Target, a putative BolA-superfamily transcriptional regulator from Gammaproteobacteria: MIEDIKNRLSEHFPDSDITVQGEGSHYDLQVISSAFDGVRPVKRQQMVYAAINDWIRDGALHAVNIKAISPSE

Starting nanobody binder, numbered sequentially: QVQLQESGGGLVQAGGSLRLSCAASGTTLSNKDVGWYRQAPGKERELVAGIWSDDSTKYADSVKSRFTISRDNAKNTVYLQMNSLKPEDTAVYYCAAVVIGDTLRTYWGQGTQVTVSS

Structure prediction before any mutation:
Amino acid sequence: MIEDIKNRLSEHFPDSDITVQGEGSHYDLQVISSAFDGVRPVKRQQMVYAAINDWIRDGALHAVNIKAISPSE
Amino acid sequence: QVQLQESGGGLVQAGGSLRLSCAASGTTLSNKDVGWYRQAPGKERELVAGIWSDDSTKYADSVKSRFTISRDNAKNTVYLQMNSLKPEDTAVYYCAAVVIGDTLRTYWGQGTQVTVSS
């Protein structure tokens, strides 16, 4: 699952630095991407959710914590 | 503190009906992705019905036309109307809501048992 999440996020956020940790259905995600430059925290969460919401909606992921970081920060 | 509380489960005869309720505190369920999930012994938790932030709905094929998900924003509650119940519907039913703010969190209820006898 970790590699699947990394691959999906890389497709959605090219040129990103992605860290995925966790097991079972609980994961911590860190995405460092210039796509977040000037983007409000709520919108960053929405952008990452859009990449993985199928897994969350289907119940494959029960708990996901997301850190969405701009490199310029 | 966000909490989800399921109610309405119990024992019912095949062909019967139940209405599950998922009441939220600490957040509103309006405009959020909310789903009903079930887990039978020895099986993976599966989506039964979802009502998404745009009010579109999705149902598992096994419950299509028998179950209806709905949202009552005034009561901050999401319902699952379950009609024509079958023994294979026996499971623990969970509601979950995705809350997106400065962080994203999926909140789960503790679950309610539904048992359908033949």
């Amino acid at each position: 699952m970790i590699e699947d999440i990394k691959n999906r996020l890389s497709e959605h956020f090219p040129d990103s630095d992605i860290t995925v940790q966790g097991e079972g259905s609980h994961y911590d995600l860190q995405v460092i991407s210039s796509a977040f430059d000037g983007v409000r925290p709520v919108k960053r969460q929405q952008m990452v959710y859009a990449a993985i919401n199928d897994w969350i909606r289907d119940g494959a992921l029960h708990a996901v914590n997301i850190k969405a970081i701009s490199p310029s920060e | 503190q966000v909490q989800l509380q399921e109610s309405g489960g119990g024992l019912v005869q095949a062909g019967g009906s139940l209405r599950l309720s998922c009441a939220a505190s600490g957040t509103t369920l309006s405009n959020k992705d909310v789903g009903w999930y079930r887990q039978a012994p020895g099986k993976e938790r599966e989506l039964v019905a979802g009502i998404w932030s745009d009010d579109s709905t999705k149902y598992a094929d096994s419950v299509k036309s028998r179950f209806t998900i709905s949202r009552d924003n005034a009561k901050n509650t999401v319902y699952l109307q379950m009609n024509s119940l079958k023994p294979e519907d026996t499971a623990v039913y969970y509601c979950a809501a995705v809350v997106i703010g400065d962080t994203l969190r999926t909140y789960w209820g503790q679950g309610t048992q539904v048992t359908v006898s033949s």

All structures and binding outcomes here are computed, not measured.

## Variant 1

In the binder's CDR3 loop, Ile100 packs against target Gln45, Gln46 and Tyr49, while Arg105 grazes target Asn65. Tighter or looser binding after p.Ile100Thr and p.Arg105Thr?

Prediction: Looser than the start. Thr105 hydrogen-bonds to Asn65, but the smaller, more polar Thr100 meets only target Val42. The lost packing probably outweighs the new bond.

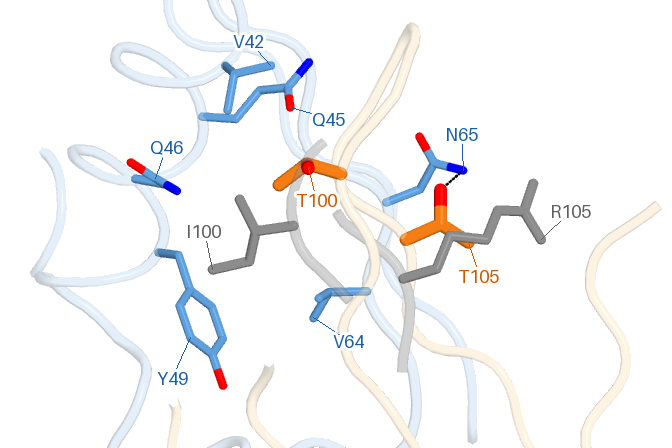
p.Ile100Thr and p.Arg105Thr near target Tyr49 and Asn65, with old side chains gray, new ones orange and target residues blue. These views use one predicted model apiece and draw its polar contacts as dashes; the text goes by what most predictions agree on, which may be fewer bonds.

## Variant 2

Like Ile100, CDR3's Leu104 rests on target Tyr49; it also contacts target Ile66 and hydrogen-bonds through its backbone to Gln45. After p.Ile100Pro and p.Leu104Tyr, does the binder bind more or less avidly?

Prediction: Less avidly. The binder shifts, and although Tyr104 gains a backbone bond to target Val64, Pro100 has no lasting contact. Rigid proline and bulky tyrosine may reshape the loop.

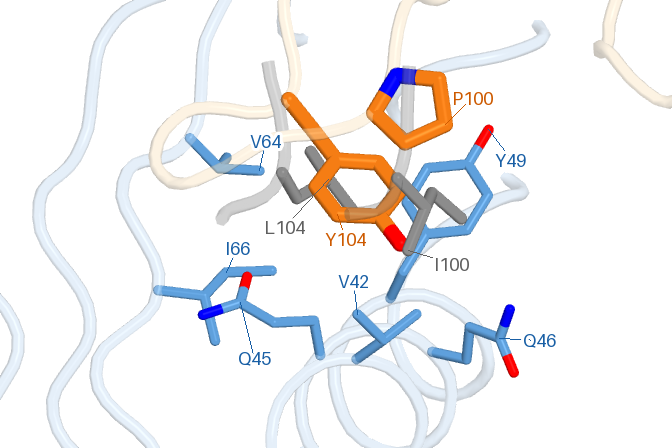
p.Ile100Pro and p.Leu104Tyr near target Gln45, Tyr49 and Val64.

## Variant 3

CDR1's Asp33 packs against and hydrogen-bonds to target Tyr49, and forms a salt bridge with target Arg57. Does the variant combining p.Asp33Tyr with p.Arg105Trp, beside target Asn65, hold on more tightly?

Prediction: No, its grip loosens greatly, and no reliable complex emerges. Losing the salt bridge is a plausible cause, though tryptophan's bulk may contribute.

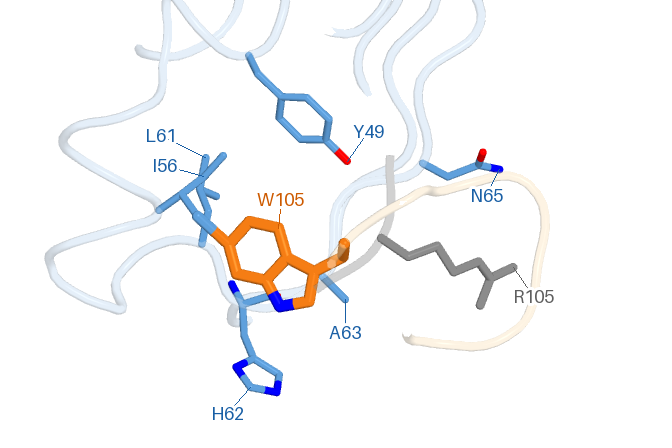
p.Arg105Trp near target His62 and Asn65.

## Variant 4

Binder Ile100 and Leu104 both press on target Tyr49. Would one anticipate weaker binding with p.Ile100Thr and p.Leu104Lys?

Prediction: Yes, much weaker, with no dependable binding geometry. Polar and charged replacements probably suit this hydrophobic contact poorly.

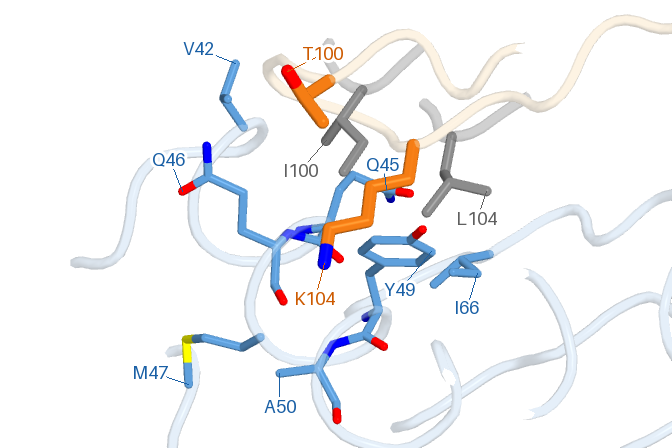
p.Ile100Thr and p.Leu104Lys, laid onto the earlier pose near target Tyr49 and Ile66.

## Variant 5

CDR3's Val98 joins Leu104 against target Tyr49. Tighter or looser binding after p.Val98Ile and p.Leu104Tyr?

Prediction: Far looser, and the binder's placement is uncertain. Enlarging both side chains may crowd the space around Tyr49.

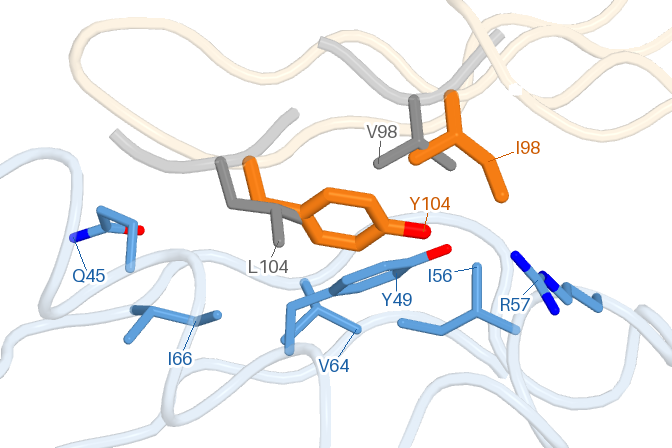
p.Val98Ile and p.Leu104Tyr near target Tyr49 and Ile66.

## Variant 6

In CDR3, Thr103 brushes target Gln45, and Thr106 brushes target Ile56 and His62. After p.Thr103Gln and p.Thr106Ser, is binding more or less avid?

Prediction: More avid, making this the best design so far. Gln103 still only brushes Gln45, but Ser106 hydrogen-bonds to the His62 backbone and binder Arg105 to target Asn65. These bonds may explain the gain.

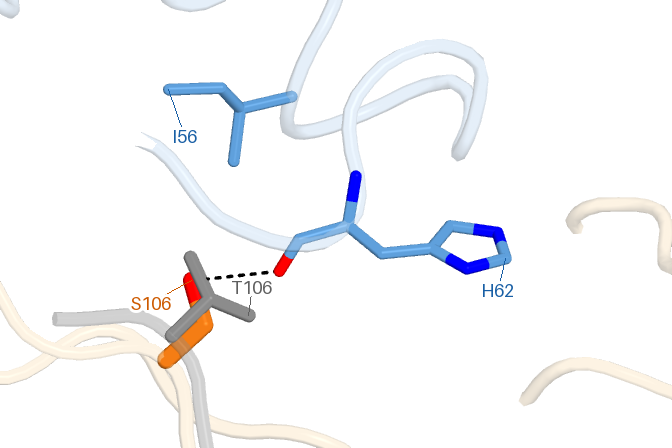
p.Thr106Ser near target Ile56 and His62.

## Variant 7

CDR3's Gly101 skims target Pro41, Val42 and Gln45, Asp102 rests on Pro41, and Leu104 contacts Tyr49 and Ile66. Do p.Gly101Ala, p.Asp102Phe and p.Leu104Tyr tighten the hold?

Prediction: No, it loosens greatly. The binder shifts, Phe102 leaves Pro41, and framework Tyr37 and Leu47 lose their packing on target Gly59 and Asp58. The bulkier loop may displace the wider interface.

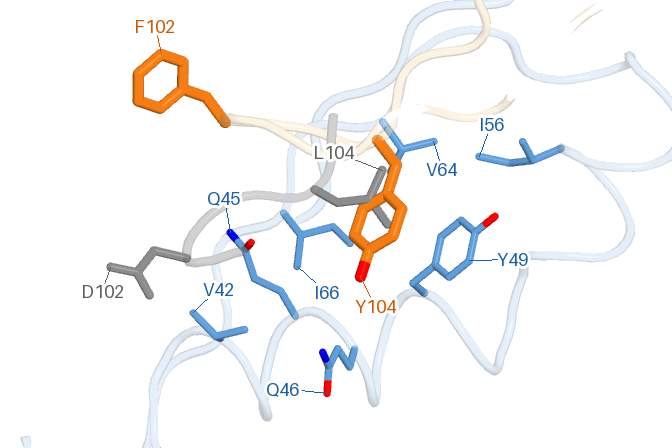
p.Asp102Phe and p.Leu104Tyr near target Gln45, Tyr49 and Ile66.

## Variant 8

CDR1's Ser30 has no stable target contact, Gln103 grazes target Gln45, and Ser106 bonds to target His62. Would one anticipate weaker binding with p.Ser30Arg, p.Gln103Val and p.Ser106Leu?

Prediction: No, stronger, and this becomes the best design so far. Arg30 and Val103 add no contacts, whereas Leu106 packs against target Ile56 and His62. This hydrophobic contact probably more than replaces the lost hydrogen bonds of binder residues 105 and 106.

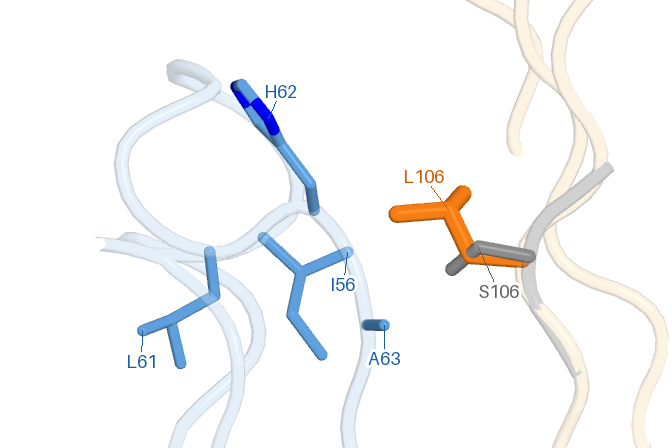
p.Ser106Leu near target Ile56 and His62.

## Variant 9

Binder Asp33 pairs with target Arg57, Asp102 meets Pro41, and Val103 skims Gln45. Tighter or looser binding after p.Asp33Met, p.Asp102Phe and p.Val103Asn?

Prediction: Far looser, with no credible complex. Uncharged methionine cannot keep the salt bridge, which may matter, although the other mutations could share responsibility.

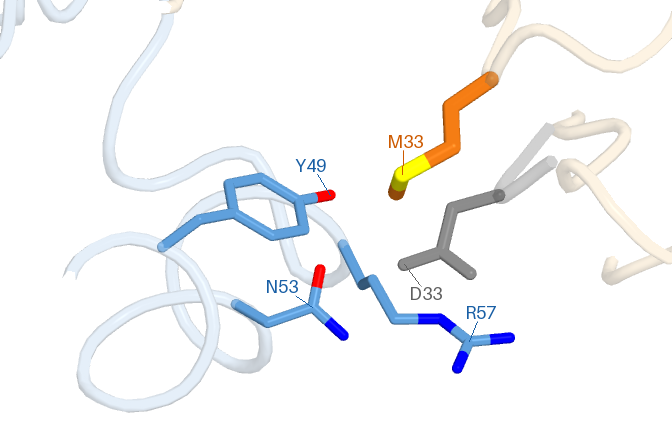
p.Asp33Met near target Tyr49 and Arg57.

## Variant 10

Binder Val103 grazes target Gln45, Leu104 bonds to it, and Leu106 lies against Ile56 and His62. After p.Val103Pro, p.Leu104Ile and p.Leu106Val, is binding more or less avid?

Prediction: Much less avid. Pro103 meets target Asn65, and Val106 scarcely reaches its partners. Ile104 still packs but loses the backbone bond, suggesting that proline or the branched isoleucine distorts the loop.

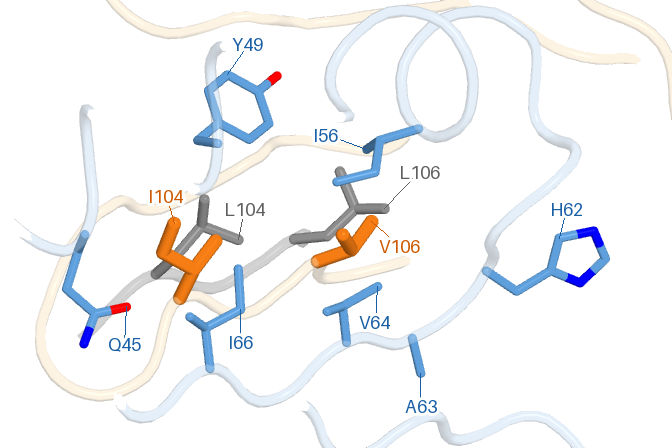
p.Leu104Ile and p.Leu106Val near target Gln45, Tyr49 and Ile56.

## Variant 11

Binder Ile100 and Gly101 face the target helix carrying Gln45, while Leu106 contacts Ile56 and His62. Do p.Ile100Arg, p.Gly101Val and p.Leu106Phe strengthen the grip?

Prediction: No, it weakens sharply, with no trustworthy placement. Added charge and bulk against the helix are plausible causes.

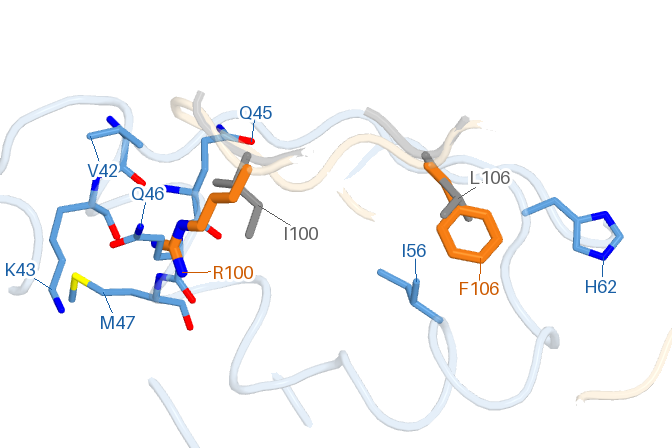
p.Ile100Arg and p.Leu106Phe, laid onto the earlier pose near target Gln46 and His62.

## Variant 12

Binder Asp33 engages target Tyr49 and Arg57, Gly101 skims Pro41, and Leu106 contacts Ile56. Would one anticipate weaker binding with p.Asp33Trp, p.Gly101Asp and p.Leu106His?

Prediction: Yes, far weaker, and the complex is poorly defined. The salt bridge, glycine's flexibility and leucine's hydrophobicity all go together, so any could be responsible.

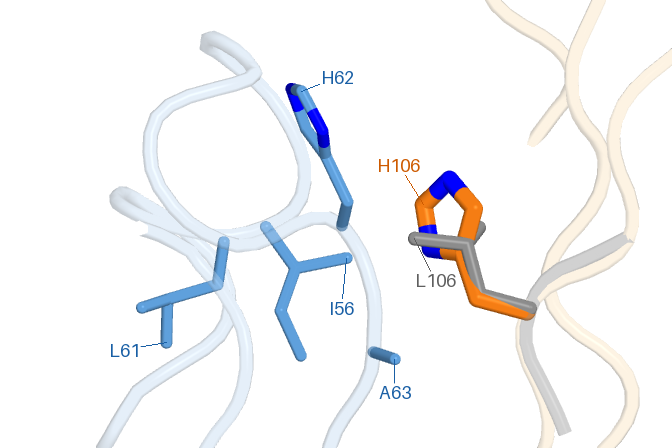
p.Leu106His, laid onto the earlier pose near target Ile56 and His62.

## Variant 13

Binder Asp33 and Ile100 both touch target Tyr49. Tighter or looser binding after p.Asp33Trp and p.Ile100Tyr?

Prediction: Far looser, without a reliable binding geometry. Two large aromatics may crowd Tyr49, and tryptophan offers target Arg57 no negative charge.

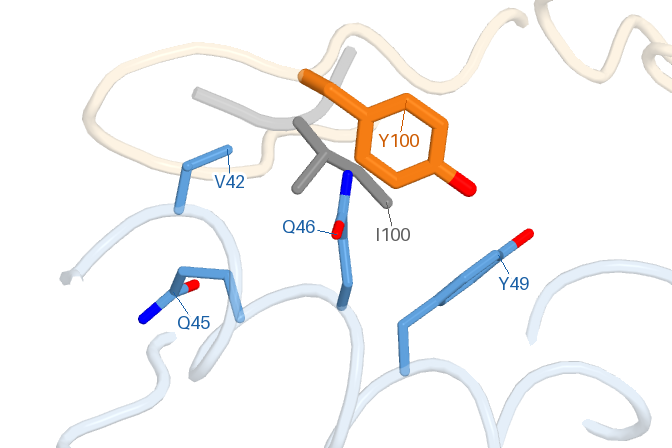
p.Ile100Tyr, laid onto the earlier pose near target Gln46 and Tyr49.

## Variant 14

CDR1's Arg30 and CDR2's Ser53 and Thr57 make no persistent target contact. After p.Arg30Ser, p.Ser53Gly and p.Thr57Leu, is binding more or less avid?

Prediction: Apparently neither, and the mutations are not kept. The replacements also stay clear of the target, suggesting that Arg30 contributed little to variant 8.

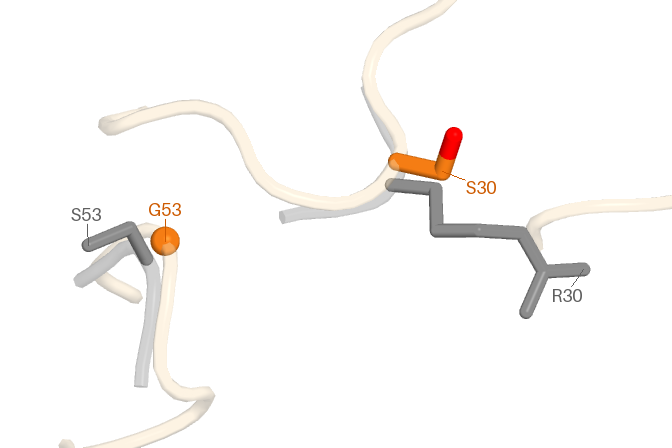
p.Arg30Ser and p.Ser53Gly, with no target residue close enough to draw.

## Variant 15

CDR2's Trp52 packs against target Arg57, and Leu106 against Ile56 and His62. Does the p.Trp52Phe and p.Leu106Val variant hold on more tightly?

Prediction: Seemingly not; its grip stays similar, and neither mutation is kept. Phe52 preserves the aromatic contact, while Val106 makes only light contact. Variant 10's large loss therefore probably involved its other mutations.

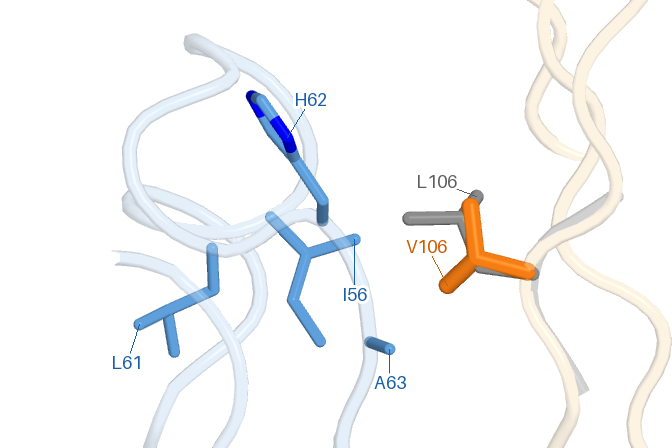
p.Leu106Val near target Ile56 and His62.

## Variant 16

Binder Gly101 and Val103 both skim target Gln45, and Leu106 rests on Ile56 and His62. Would one anticipate weaker binding with p.Gly101Asp, p.Val103Thr and p.Leu106Phe?

Prediction: Yes, much weaker. The contacts do not explain it: they persist, and Phe106 adds target Ala63 and Val64. Strain from losing glycine or fitting phenylalanine is possible.

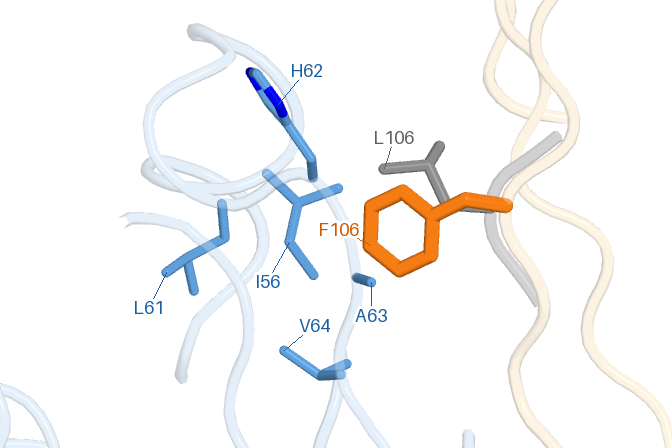
p.Leu106Phe near target Ile56, His62, Ala63 and Val64.

## Variant 17

Binder Val103 touches target Gln45 lightly, while Leu106 packs against Ile56 and His62. Tighter or looser binding after p.Val103Gln and p.Leu106Ile?

Prediction: Tighter, and both mutations are kept. Gln103 also brushes target Ile66, Ile106 retains leucine's partners, and binder Arg105 again hydrogen-bonds to target Asn65. A subtly better fit is plausible, but neither mutation can be credited alone.

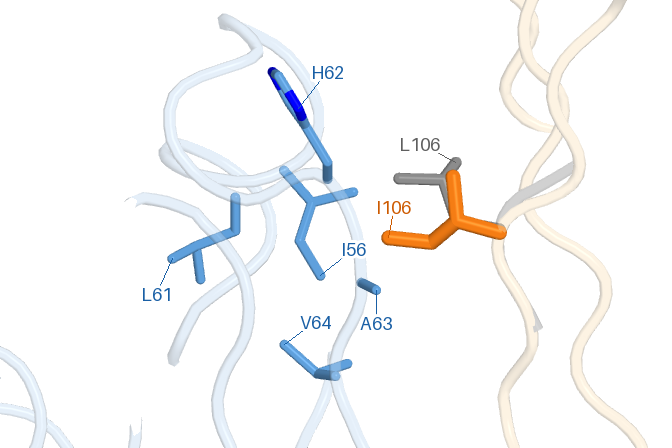
p.Leu106Ile near target Ile56 and His62.

## What does this target want?

Variant 17 is the best design overall, predicted to bind far better than the start through a confidently modelled interface. It carries p.Ser30Arg, p.Thr103Gln and p.Thr106Ile.

Final sequence: QVQLQESGGGLVQAGGSLRLSCAASGTTLRNKDVGWYRQAPGKERELVAGIWSDDSTKYADSVKSRFTISRDNAKNTVYLQMNSLKPEDTAVYYCAAVVIGDQLRIYWGQGTQVTVSS

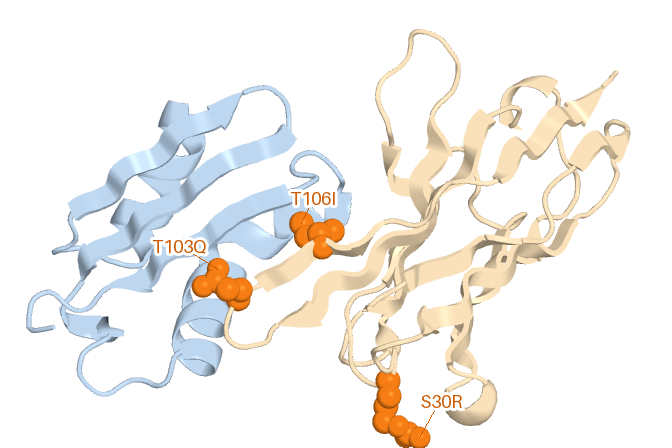
The final complex, with the target pale blue, the binder pale orange and side chains differing from the start as orange spheres.

The predictions favor aliphatic binder residues around target Tyr49, namely Val98, Ile100 and Leu104, with the Leu104 backbone bonded to target Gln45. They favor keeping Gly101 and Asp102 near target Pro41, acidic Asp33 opposite target Arg57, and an aromatic ring at binder position 52 against that same arginine.

The unchanged supporting contacts are binder Tyr37 with the target's Arg57 backbone, Leu47 and Lys58 with target Asp58, and Arg45 and Trp108 with target His62.

Predicted gains center on binder positions 103 and 106. The best pairing is glutamine at 103 with a medium-sized hydrophobic residue, isoleucine, against target Ile56 and His62, while Arg105 between them bonds to target Asn65.

The predictions disfavor proline in CDR3, aromatic or charged replacements at binder positions 100 and 104, large rings at 106, and losing Asp33 or Gly101. Because mutations always came in combination, these cautions reflect recurring patterns rather than isolated effects.